Substitutions in an antibody Fv modelled against a YecA family protein

The starting design is an antibody Fv whose heavy chain (HC) and light chain (LC) meet neighbouring surfaces of a YecA family protein from a Xanthomonadales bacterium. All structures and changes in binding are computed, and none has been confirmed by measurement.

Target sequence: MIPYKPFAQQLKDNNVIATPAELHGHASGMLVVNHDMEVSHWIKLILEDYCFEGSNQSKLIPVLTALFDFAKDKLTADNYTFNLLLPADDNELSYRLEALSTWCSIFLTGMAYAGLKSDKNMHNDAHEFILDLEKIAKVDTMSGDSQGEEADFVELVEYVKAGTILLYQEFVQS

Starting design: VH: EVQLQQSGPELVKPGASVKMSCKASGYTDTSPLMHWVKQKPGQGLEWIGYIRISDGKYKYNEKFKGKATLTSDKSSSTAYMELSSLTSEDSAVYYCARFDDKDYWGQGTLVTVSA VL: DIVMTQSPATLSVTPGDRVSLSCRASQSIFLFLHWYRQKSHESPRLLIKYADTLESGIPSRFSGSGSGSDFTLSINSVEPEDVGVYYCQNRLRKPYTFGSGTKLEIK

This is the structural model for those sequences.
Amino acid sequence: MIPYKPFAQQLKDNNVIATPAELHGHASGMLVVNHDMEVSHWIKLILEDYCFEGSNQSKLIPVLTALFDFAKDKLTADNYTFNLLLPADDNELSYRLEALSTWCSIFLTGMAYAGLKSDKNMHNDAHEFILDLEKIAKVDTMSGDSQGEEADFVELVEYVKAGTILLYQEFVQS
Amino acid sequence: EVQLQQSGPELVKPGASVKMSCKASGYTDTSPLMHWVKQKPGQGLEWIGYIRISDGKYKYNEKFKGKATLTSDKSSSTAYMELSSLTSEDSAVYYCARFDDKDYWGQGTLVTVSA
Amino acid sequence: DIVMTQSPATLSVTPGDRVSLSCRASQSIFLFLHWYRQKSHESPRLLIKYADTLESGIPSRFSGSGSGSDFTLSINSVEPEDVGVYYCQNRLRKPYTFGSGTKLEIK
């Protein structure tokens, strides 16, 4: 498991705008659409879109490579060990929900970068999952009591994990 | 409430430089990105780049590298844009903006390049 | 860069008309499309975010629809105050490109 907080600090220190959740979501979205994606291509996109000018590429390349390879290894494993890279459970629920929403948003971005077209044919379950990702990706504050919200968060995370694997399997077959 | 106040209009000669400002108020203590957008008269909107006021880190649209220079002053919560080697193509209104969950726009700075 | 294409370029209408403005993205941007109105001599004002979500303070006669690459802004019953230029914006990835705009005029 990649330690979220230290990794977030390392990214910030090296002029990366994106959070660990955003980078993991982006890589996962690209890999789902194109599992043969070259890590160098992904790194180029991250340096172009999620880094300030003058980022230290020699420091960043090993870190980004490690993240990409981690996402690829877990996504291709047949043992359901793929997990979203999110803040630890000892953080406030609102912070973790925002990270999940952001993960889903950037996952969609990664799929678009990898060449997912709006007219791609896919099974209904995969299509429904993408529509659900769009809903989760919206930045909304929902009013309601906190009772049961933790269980709802866990179910939502499990749904996104399962759906990501579903998309991977869908696109590997095509 | 967030407000973005831009410096006043500029009338400048070709070849000169101009520096404009965008002062942010109503923030608590965040590190937001301040975006800059160009609009030529009667034309559409063009994204220039952004700067993080808290540490001056920036990113440009490739089209504007060498034309625009973004800087900031954390203590005054102010972002600056300098345009160099001005030509008539630089005559435009220049907006600063926040593109968060809610958008905030400055009132615009009119730059007129005239001999 | 993601190219945003708007149509029509100009729309002349009578108050009370229902109008629809089109925006197309050169690739899928899913729901990451915002709509703005710019009145003469004013800054752009956000109307719709995420394709269909009405911004606070915007009249309910405005609505948005679409996902992927094809999007529509609708005004149920145009009022004289709606005159201006309407822009769509890609919010999927930087640069956050804008469409060329649709100018709404009252006859």
């Amino acid at each position: 498991m990649i330690p979220y907080k230290p990794f977030a600090q390392q990214l910030k220190d090296n002029n990366v705008i994106a959070t660990p959740a955003e980078l993991h979501g982006h890589a996962s979205g690209m890999l789902v659409v194109n599992h043969d994606m070259e890590v160098s291509h992904w790194i180029k996109l991250i340096l172009e879109d999620y880094c300030f000018e003058g980022s230290n590429q020699s420091k960043l390349i090993p870190v980004l490579t490690a993240l990409f390879d981690f996402a690829k290894d877990k996504l291709t494993a047949d043992n359901y060990t793929f997990n979203l890279l999110l803040p630890a459970d000892d953080n406030e629920l609102s912070y973790r929900l925002e990270a999940l929403s952001t993960w889903c948003s950037i996952f969609l971005t990664g799929m678009a970068y990898a060449g997912l077209k709006s007219d791609k044919n896919m099974h209904n379950d995969a299509h429904e999952f993408i529509l659900d990702l769009e809903k989760i990706a919206k930045v909304d504050t929902m009013s309601g009591d906190s009772q049961g919200e933790e269980a709802d968060f866990v179910e939502l995370v499990e749904y996104v994990k399962a759906g990501t694997i579903l998309l991977y399997q869908e696109f590997v077959q095509s | 409430e967030v407000q973005l106040q831009q410096s006043g209009p500029e009338l400048v000669k070709p070849g000169a430089s101009v520096k404009m400002s965008c002062k942010a108020s109503g923030y608590t203590d965040t590190s937001p990105l301040m975006h800059w957008v160009k609009q030529k008269p009667g034309q559409g909107l063009e994204w220039i780049g952004y700067i993080r006021i808290s540490d001056g880190k920036y990113k440009y649209n490739e089209k504007f590298k060498g034309k625009a220079t973004l800087t900031s002053d954390k203590s005054s919560s102010t972002a600056y844009m300098e345009l160099s080697s001005l030509t008539s193509e630089d005559s435009a209104v220049y907006y600063c903006a926040r593109f968060d969950d809610k958008d905030y726009w400055g009132q615009g700075t009119l730059v007129t390049v005239s001999a | 860069d993601i190219v945003m294409t708007q149509s029509p370029a100009t729309l002349s209408v009578t108050p009370g008309d229902r109008v629809s403005l089109s925006c197309r993205a050169s690739q899928s941007i899913f729901l990451f499309l915002h709509w703005y109105r710019q009145k003469s001599h004013e800054s752009p004002r956000l109307l719709i975010k995420y394709a269909d979500t009405l911004e606070s303070g915007i009249p309910s006669r405005f609505s948005g629809s679409g996902s992927g690459s094809d999007f529509t802004l609708s005004i149920n019953s145009v009022e004289p105050e709606d005159v201006g230029v309407y822009y769509c914006q890609n919010r999927l990835r930087k640069p956050y490109t804008f469409g060329s705009g649709t100018k709404l005029e009252i006859k």

Numbering is sequential along each chain, and residues without an HC or LC prefix belong to the target. The HC, mainly through CDR-H2, surrounds the loop residues F52 and E53 and reaches N15 and I17. The LC lies across helices, with CDR-L1 and CDR-L3 covering S105, L108, T109, A112, Y113 and E134, and LC D52 forming a salt bridge with K138. Each mutant is made from, and compared with, the best design so far, called the working design.

1. With HC R52Y/LC L92K, predicted binding is worse than that of the starting design, which is retained. HC R52 originally rests against F52, and LC L92 against T109. The substitutions remove one positive charge and put another where a nonpolar side chain sat, but the mutant cannot be placed reliably and neither can be singled out.

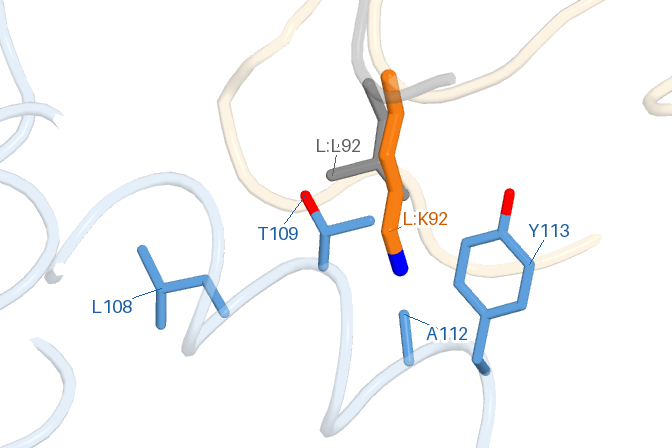
LC L92K, superimposed on the earlier design's pose near target L108, T109, A112 and Y113, with the old side chain gray, the new one orange and target residues blue. The close-ups each come from a single predicted structure, whose polar contacts are dashed; the text follows the consensus of the predictions, so the two can differ.

2. HC Y58R gives no appreciable change in computed affinity and is not adopted. Arginine keeps the backbone-to-backbone hydrogen bond with E53, a bond that needs no particular side chain. The tyrosine's packing against E53 is lost, but HC Y60 makes a new contact there and may compensate.

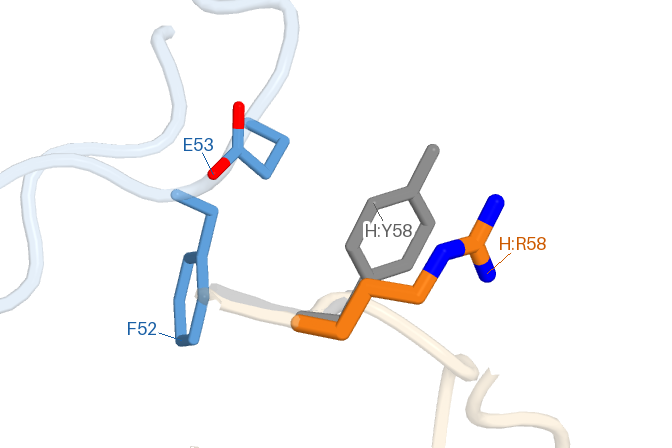
HC Y58R beside target F52 and E53.

3. Following LC L31Y, the complex shows greatly improved predicted binding, and this mutant becomes the working design. In CDR-L1, leucine lay against E134 and K138, whereas tyrosine spans L108 and E134. A broad ring with a polar tip plausibly suits this boundary between nonpolar and charged surface. The surroundings also adjust: LC T53 gains a hydrogen bond to K138, while LC S67 loses its bond to E134.

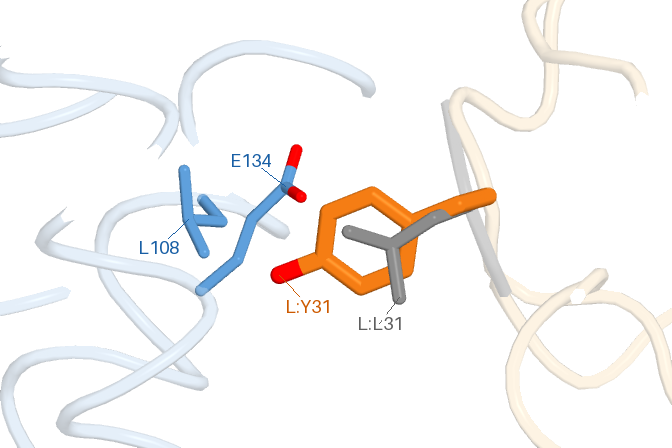
LC L31Y with target L108 and E134, the old binder superimposed on the new pose.

4. With LC R93S present, the hold on the target is expected to loosen sharply, and the substitution is discarded. In the working design this CDR-L3 arginine forms salt bridges with E48 and D49 and lies against D49 and Y113. Serine has neither the charge nor the reach to do so, which probably explains the loss, although the mutant has no dependable pose to inspect.

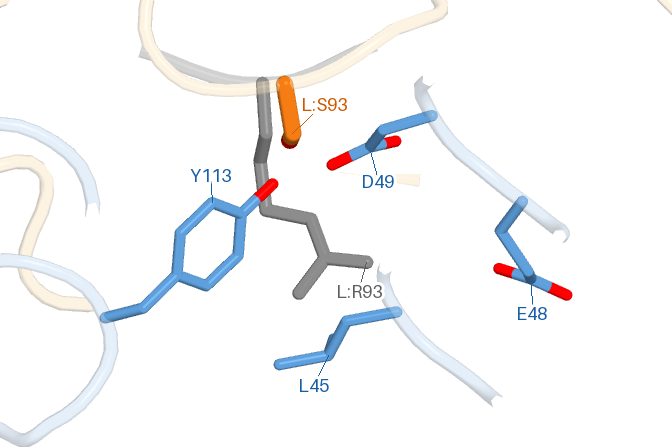
LC R93S near target L45, E48, D49 and Y113.

5. For HC Y50H/LC R93T, the prediction is much worse binding, so the working design stands. HC Y50 had covered the hydrophobic I17 and F52, and histidine is smaller and more polar. Threonine, like serine, cannot replace the salt bridges of LC R93. That loss might suffice, but with the pose unresolved the effect of the histidine remains unknown.

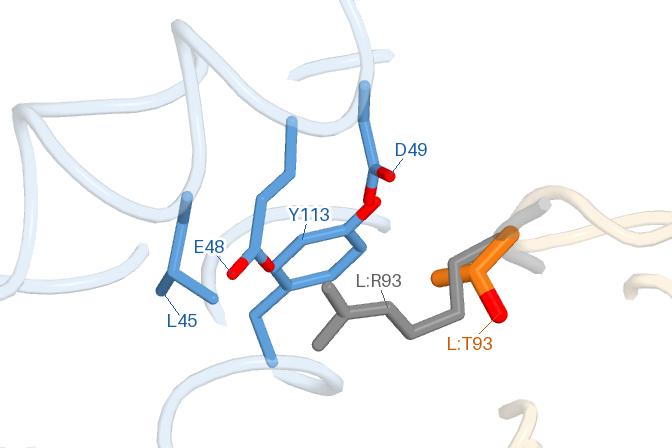
LC R93T, superimposed on the earlier design's pose, with target L45, E48, D49 and Y113.

6. The modelled hold of the HC R52V mutant is neither firmer nor looser than that of the working design, which keeps its arginine. Valine still touches F52, and HC K59 gains a hydrogen bond to the C51 backbone. Nonpolar contact thus appears sufficient here, without a positive charge.

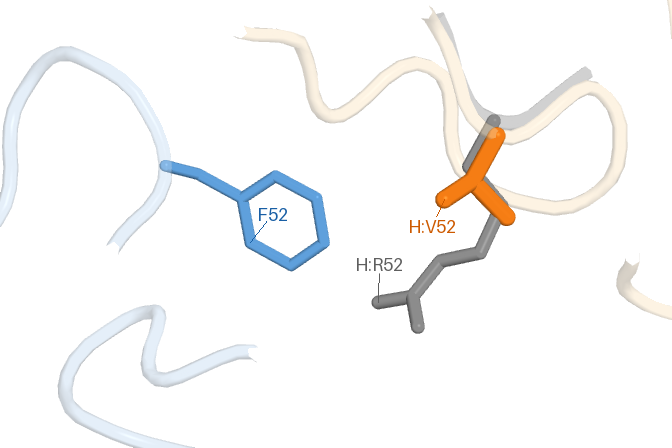
HC R52V against target F52.

7. Predicted binding after HC Y58T/LC F30L is far worse, and neither substitution is kept. HC Y58 had bonded to E53 through its backbone and rested against it, while LC F30 covered the hydrophobic patch of L108, A112 and L116. Both aromatic rings are removed together and the mutant's placement is uncertain, so the cause cannot be assigned.

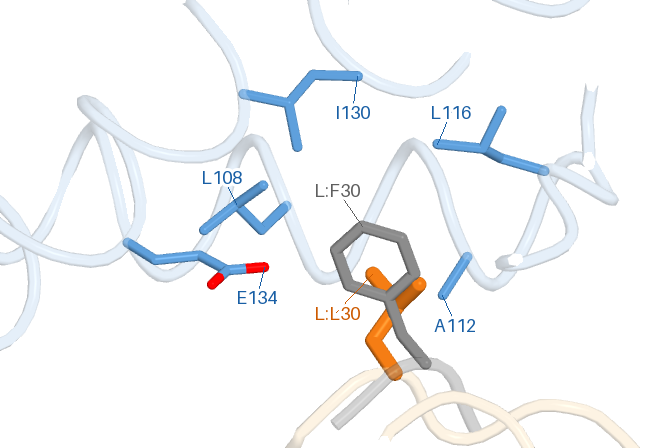
LC F30L near target L108, A112, L116, I130 and E134.

8. HC Y58T/LC F32K gives a loss in computed affinity and is set aside. HC T58 preserves the backbone bond to E53 but not the packing. LC K32 trades the phenylalanine's contacts with L108 and T109 for hydrogen bonds to S105 and T109 and packing against S105. LC Y50 and LC T53 also lose touch with K138, so the new polar contacts may not repay what the pair gives up.

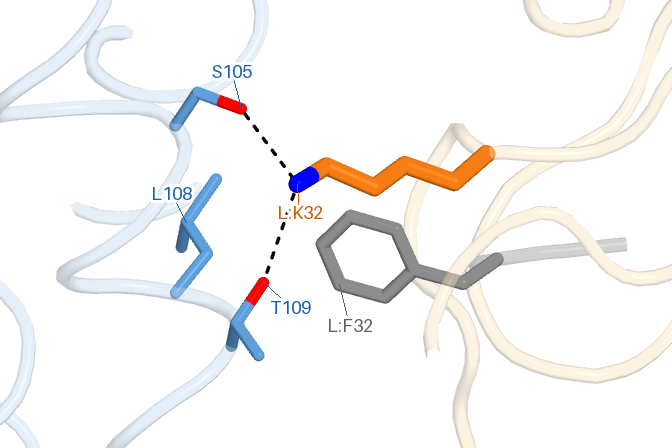
LC F32K with target S105, L108 and T109.

9. Following LC F30S/LC R93T, the complex shows severely impaired predicted binding, leaving the working design unchanged. The Fv adopts a different pose, in which LC S30 has left L108, A112 and L116 and only grazes I61, and LC T93 makes no persistent contact. Removing a hydrophobic contact and the salt bridges together probably leaves too little to hold the original orientation.

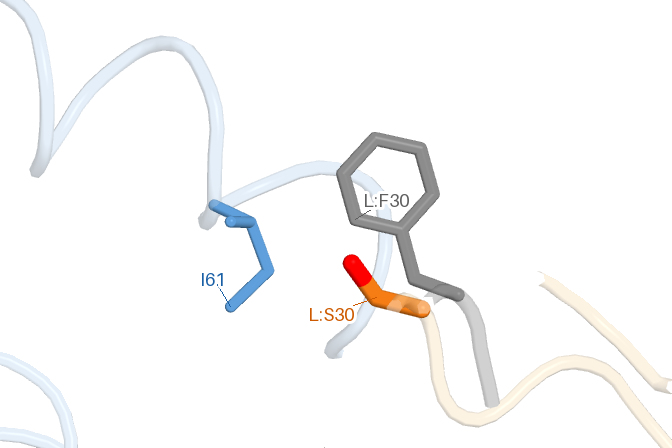
LC F30S near target I61, the old binder superimposed on the new pose.

10. With LC Q27L/LC L92V present, the hold is expected to tighten, and both substitutions enter the working design. LC Q27 had no lasting contact, whereas leucine reaches A112, a suitable nonpolar partner. At LC 92, leucine touched T109, A112 and Y113, and the shorter valine retains only T109. LC F30 extends to M111 and HC K59 to F52, suggesting a resettling across both chains, though this pair alone cannot show which substitution is responsible.

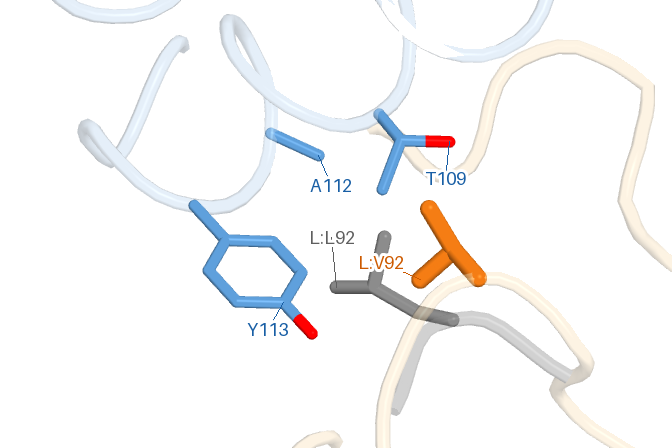
LC L92V beside target T109, A112 and Y113.

11. For the reversion LC V92L, the prediction is much worse binding, and valine stays. Leucine adds contact with A112 to that with T109, yet HC Y50 loses a hydrogen bond to the C51 backbone, HC R52 loses one to N15, and HC K59 leaves F52. The larger side chain may keep the HC from seating as well. At least alongside LC L27, the valine matters, and more local contact is no guarantee of improvement.

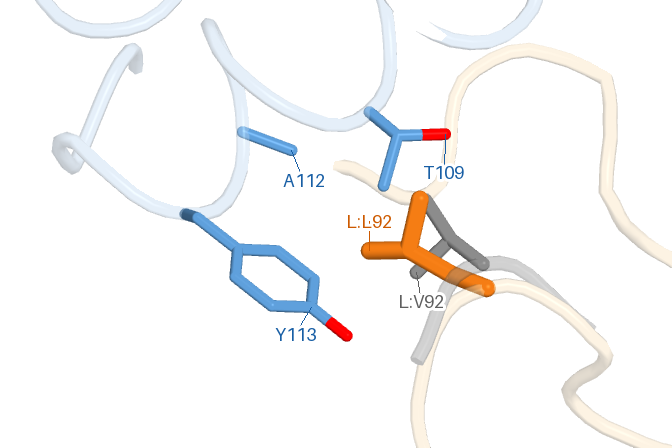
LC V92L beside target T109, A112 and Y113.

12. The modelled hold of the LC F32K mutant is about as firm as that of the working design, so phenylalanine is retained. Lysine keeps the packing against S105 and adds hydrogen bonds to its side chain and backbone and to T109. These bonds may only offset the cost of drawing a charged group out of water. The result casts suspicion on HC Y58T in mutant 8, although the backgrounds differ.

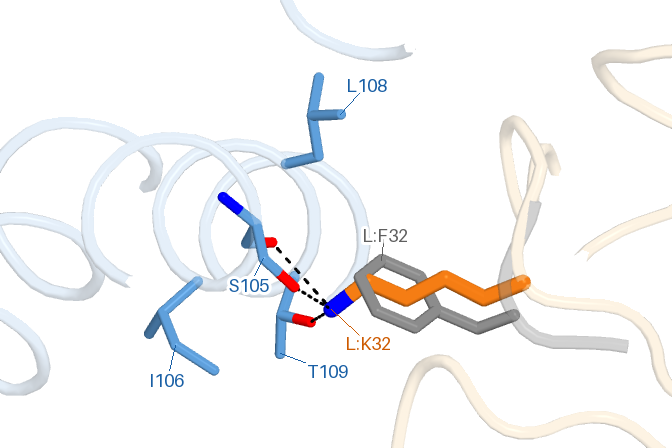
LC F32K with target S105, I106, L108 and T109.

13. Predicted binding after HC K57L/LC K94P is far worse, and the pair is dropped. HC K57 had lain against F52, and LC K94 had formed a hydrogen bond with the D49 backbone. Proline cannot donate such a bond and may distort CDR-L3 beside LC R93. No trustworthy pose emerges, however, and the leucine could also contribute.

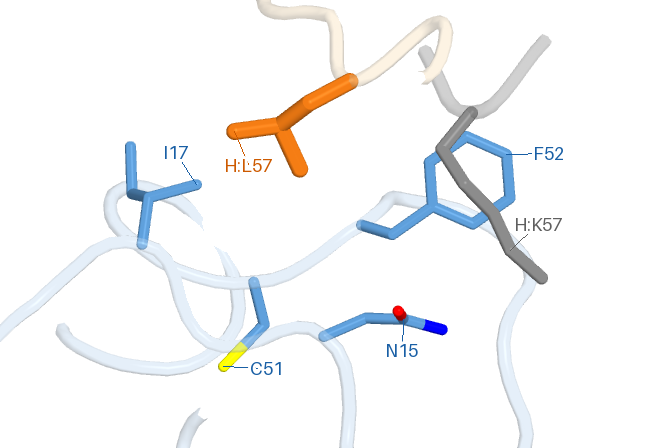
HC K57L near target N15, I17, C51 and F52.

14. LC F30Y/LC Y31N gives a loss in computed affinity and is not carried forward. LC Y30 keeps L108, M111 and I130 but exchanges A112 and L116 for E134. LC N31 touches E134 and bonds to its backbone, giving up the tyrosine's hydrogen bond to S105 and its packing against L108, A137 and K138. Reduced coverage of the helices is a likely cause, though the two effects are not separated.

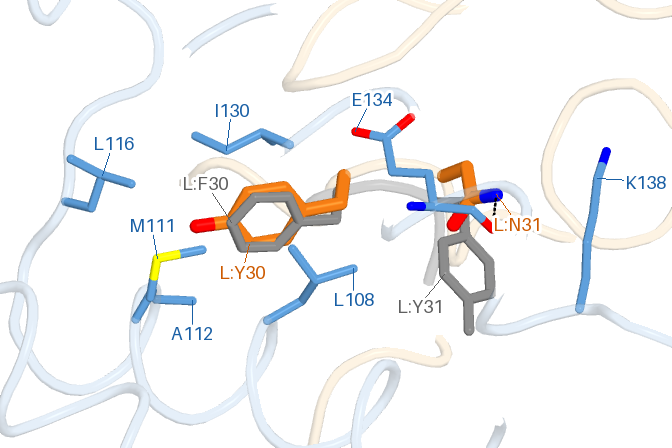
LC F30Y/LC Y31N with target L108, M111, A112, L116, I130, E134 and K138.

15. Following HC D101K/LC F30V, the complex shows improved predicted binding, and the pair joins the working design. In CDR-H3, aspartate made no stable contact, whereas lysine lays its long side chain against M142. LC V30 gives up the phenylalanine's broad hydrophobic contact and only brushes L108, T109 and A112. The pose shifts: HC K57 bonds to N15 and the LC S28 backbone to Y113, while some other HC hydrogen bonds are lost. Reversing a charge may also help against this acidic target, but neither substitution is tested alone.

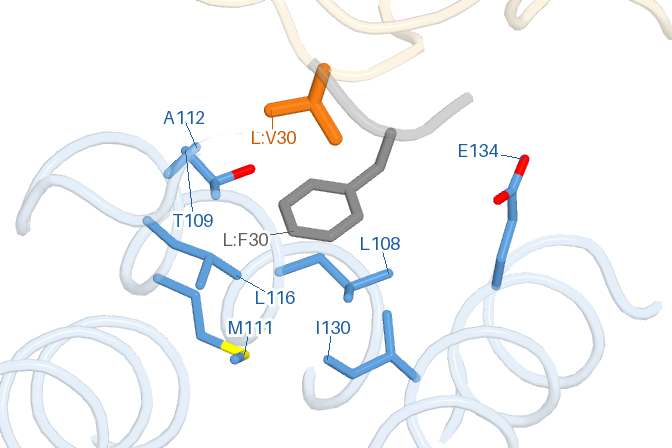
LC F30V near target L108, T109, M111, A112, L116, I130 and E134.

16. With HC K57I/HC Y58N present, the hold is expected to loosen greatly, so the working design is kept. HC K57 had formed hydrogen bonds with N15 and the K12 backbone while lying against N15 and F52, and an isoleucine side chain cannot make those bonds. Asparagine could in principle preserve the backbone bond of HC Y58 to E53. The pose is too uncertain to apportion the loss.

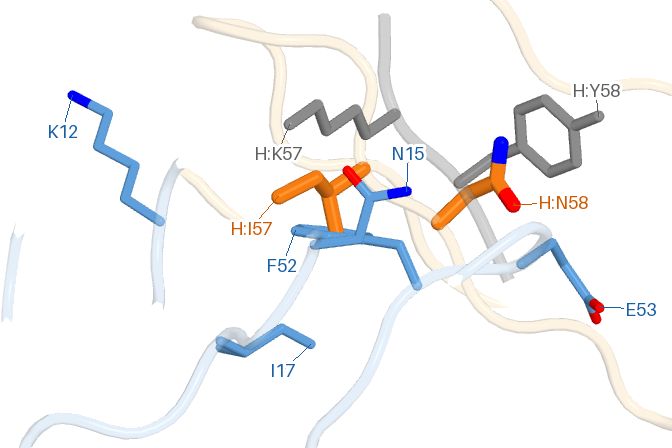
HC K57I/HC Y58N, superimposed on the earlier design's pose, with target K12, N15, I17, F52 and E53.

The best design overall is mutant 15, which carries HC D101K and LC Q27L/F30V/L31Y/L92V. It is predicted to bind far better than the starting design, and its interface is modelled with confidence.

Final design: VH: EVQLQQSGPELVKPGASVKMSCKASGYTDTSPLMHWVKQKPGQGLEWIGYIRISDGKYKYNEKFKGKATLTSDKSSSTAYMELSSLTSEDSAVYYCARFDKKDYWGQGTLVTVSA VL: DIVMTQSPATLSVTPGDRVSLSCRASLSIVYFLHWYRQKSHESPRLLIKYADTLESGIPSRFSGSGSGSDFTLSINSVEPEDVGVYYCQNRVRKPYTFGSGTKLEIK

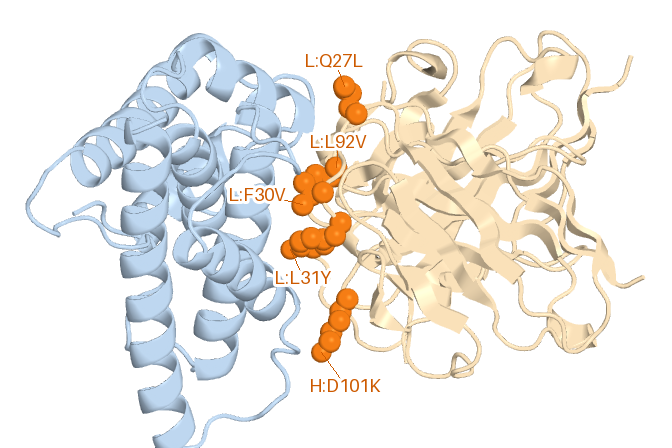
The whole final complex, with the target pale blue, the binder pale orange and side chains that differ from the start as orange spheres.

Against this target, the predictions most clearly favor an arginine at LC 93 facing E48, D49 and Y113, a tyrosine at LC 31 spanning L108, E134 and K138, and a compact valine at LC 92. On the HC side, they favor keeping F52 enclosed by HC L33, HC Y50 and the lysine at HC 57, which also bonds to N15, and keeping E53 held by the HC 58 backbone and HC K65. Lysine at HC 101 with valine at LC 30, and leucine at LC 27, are supported only in combination with other substitutions.

Some latitude is predicted for valine at HC 52, arginine at HC 58 and lysine at LC 32. The predictions argue against short polar residues at LC 93 and against leucine at LC 92 alongside LC L27. More tentatively, because each was tested only in a pair, they disfavor aliphatic residues at HC 57, threonine or asparagine at HC 58, asparagine at LC 31 and proline at LC 94.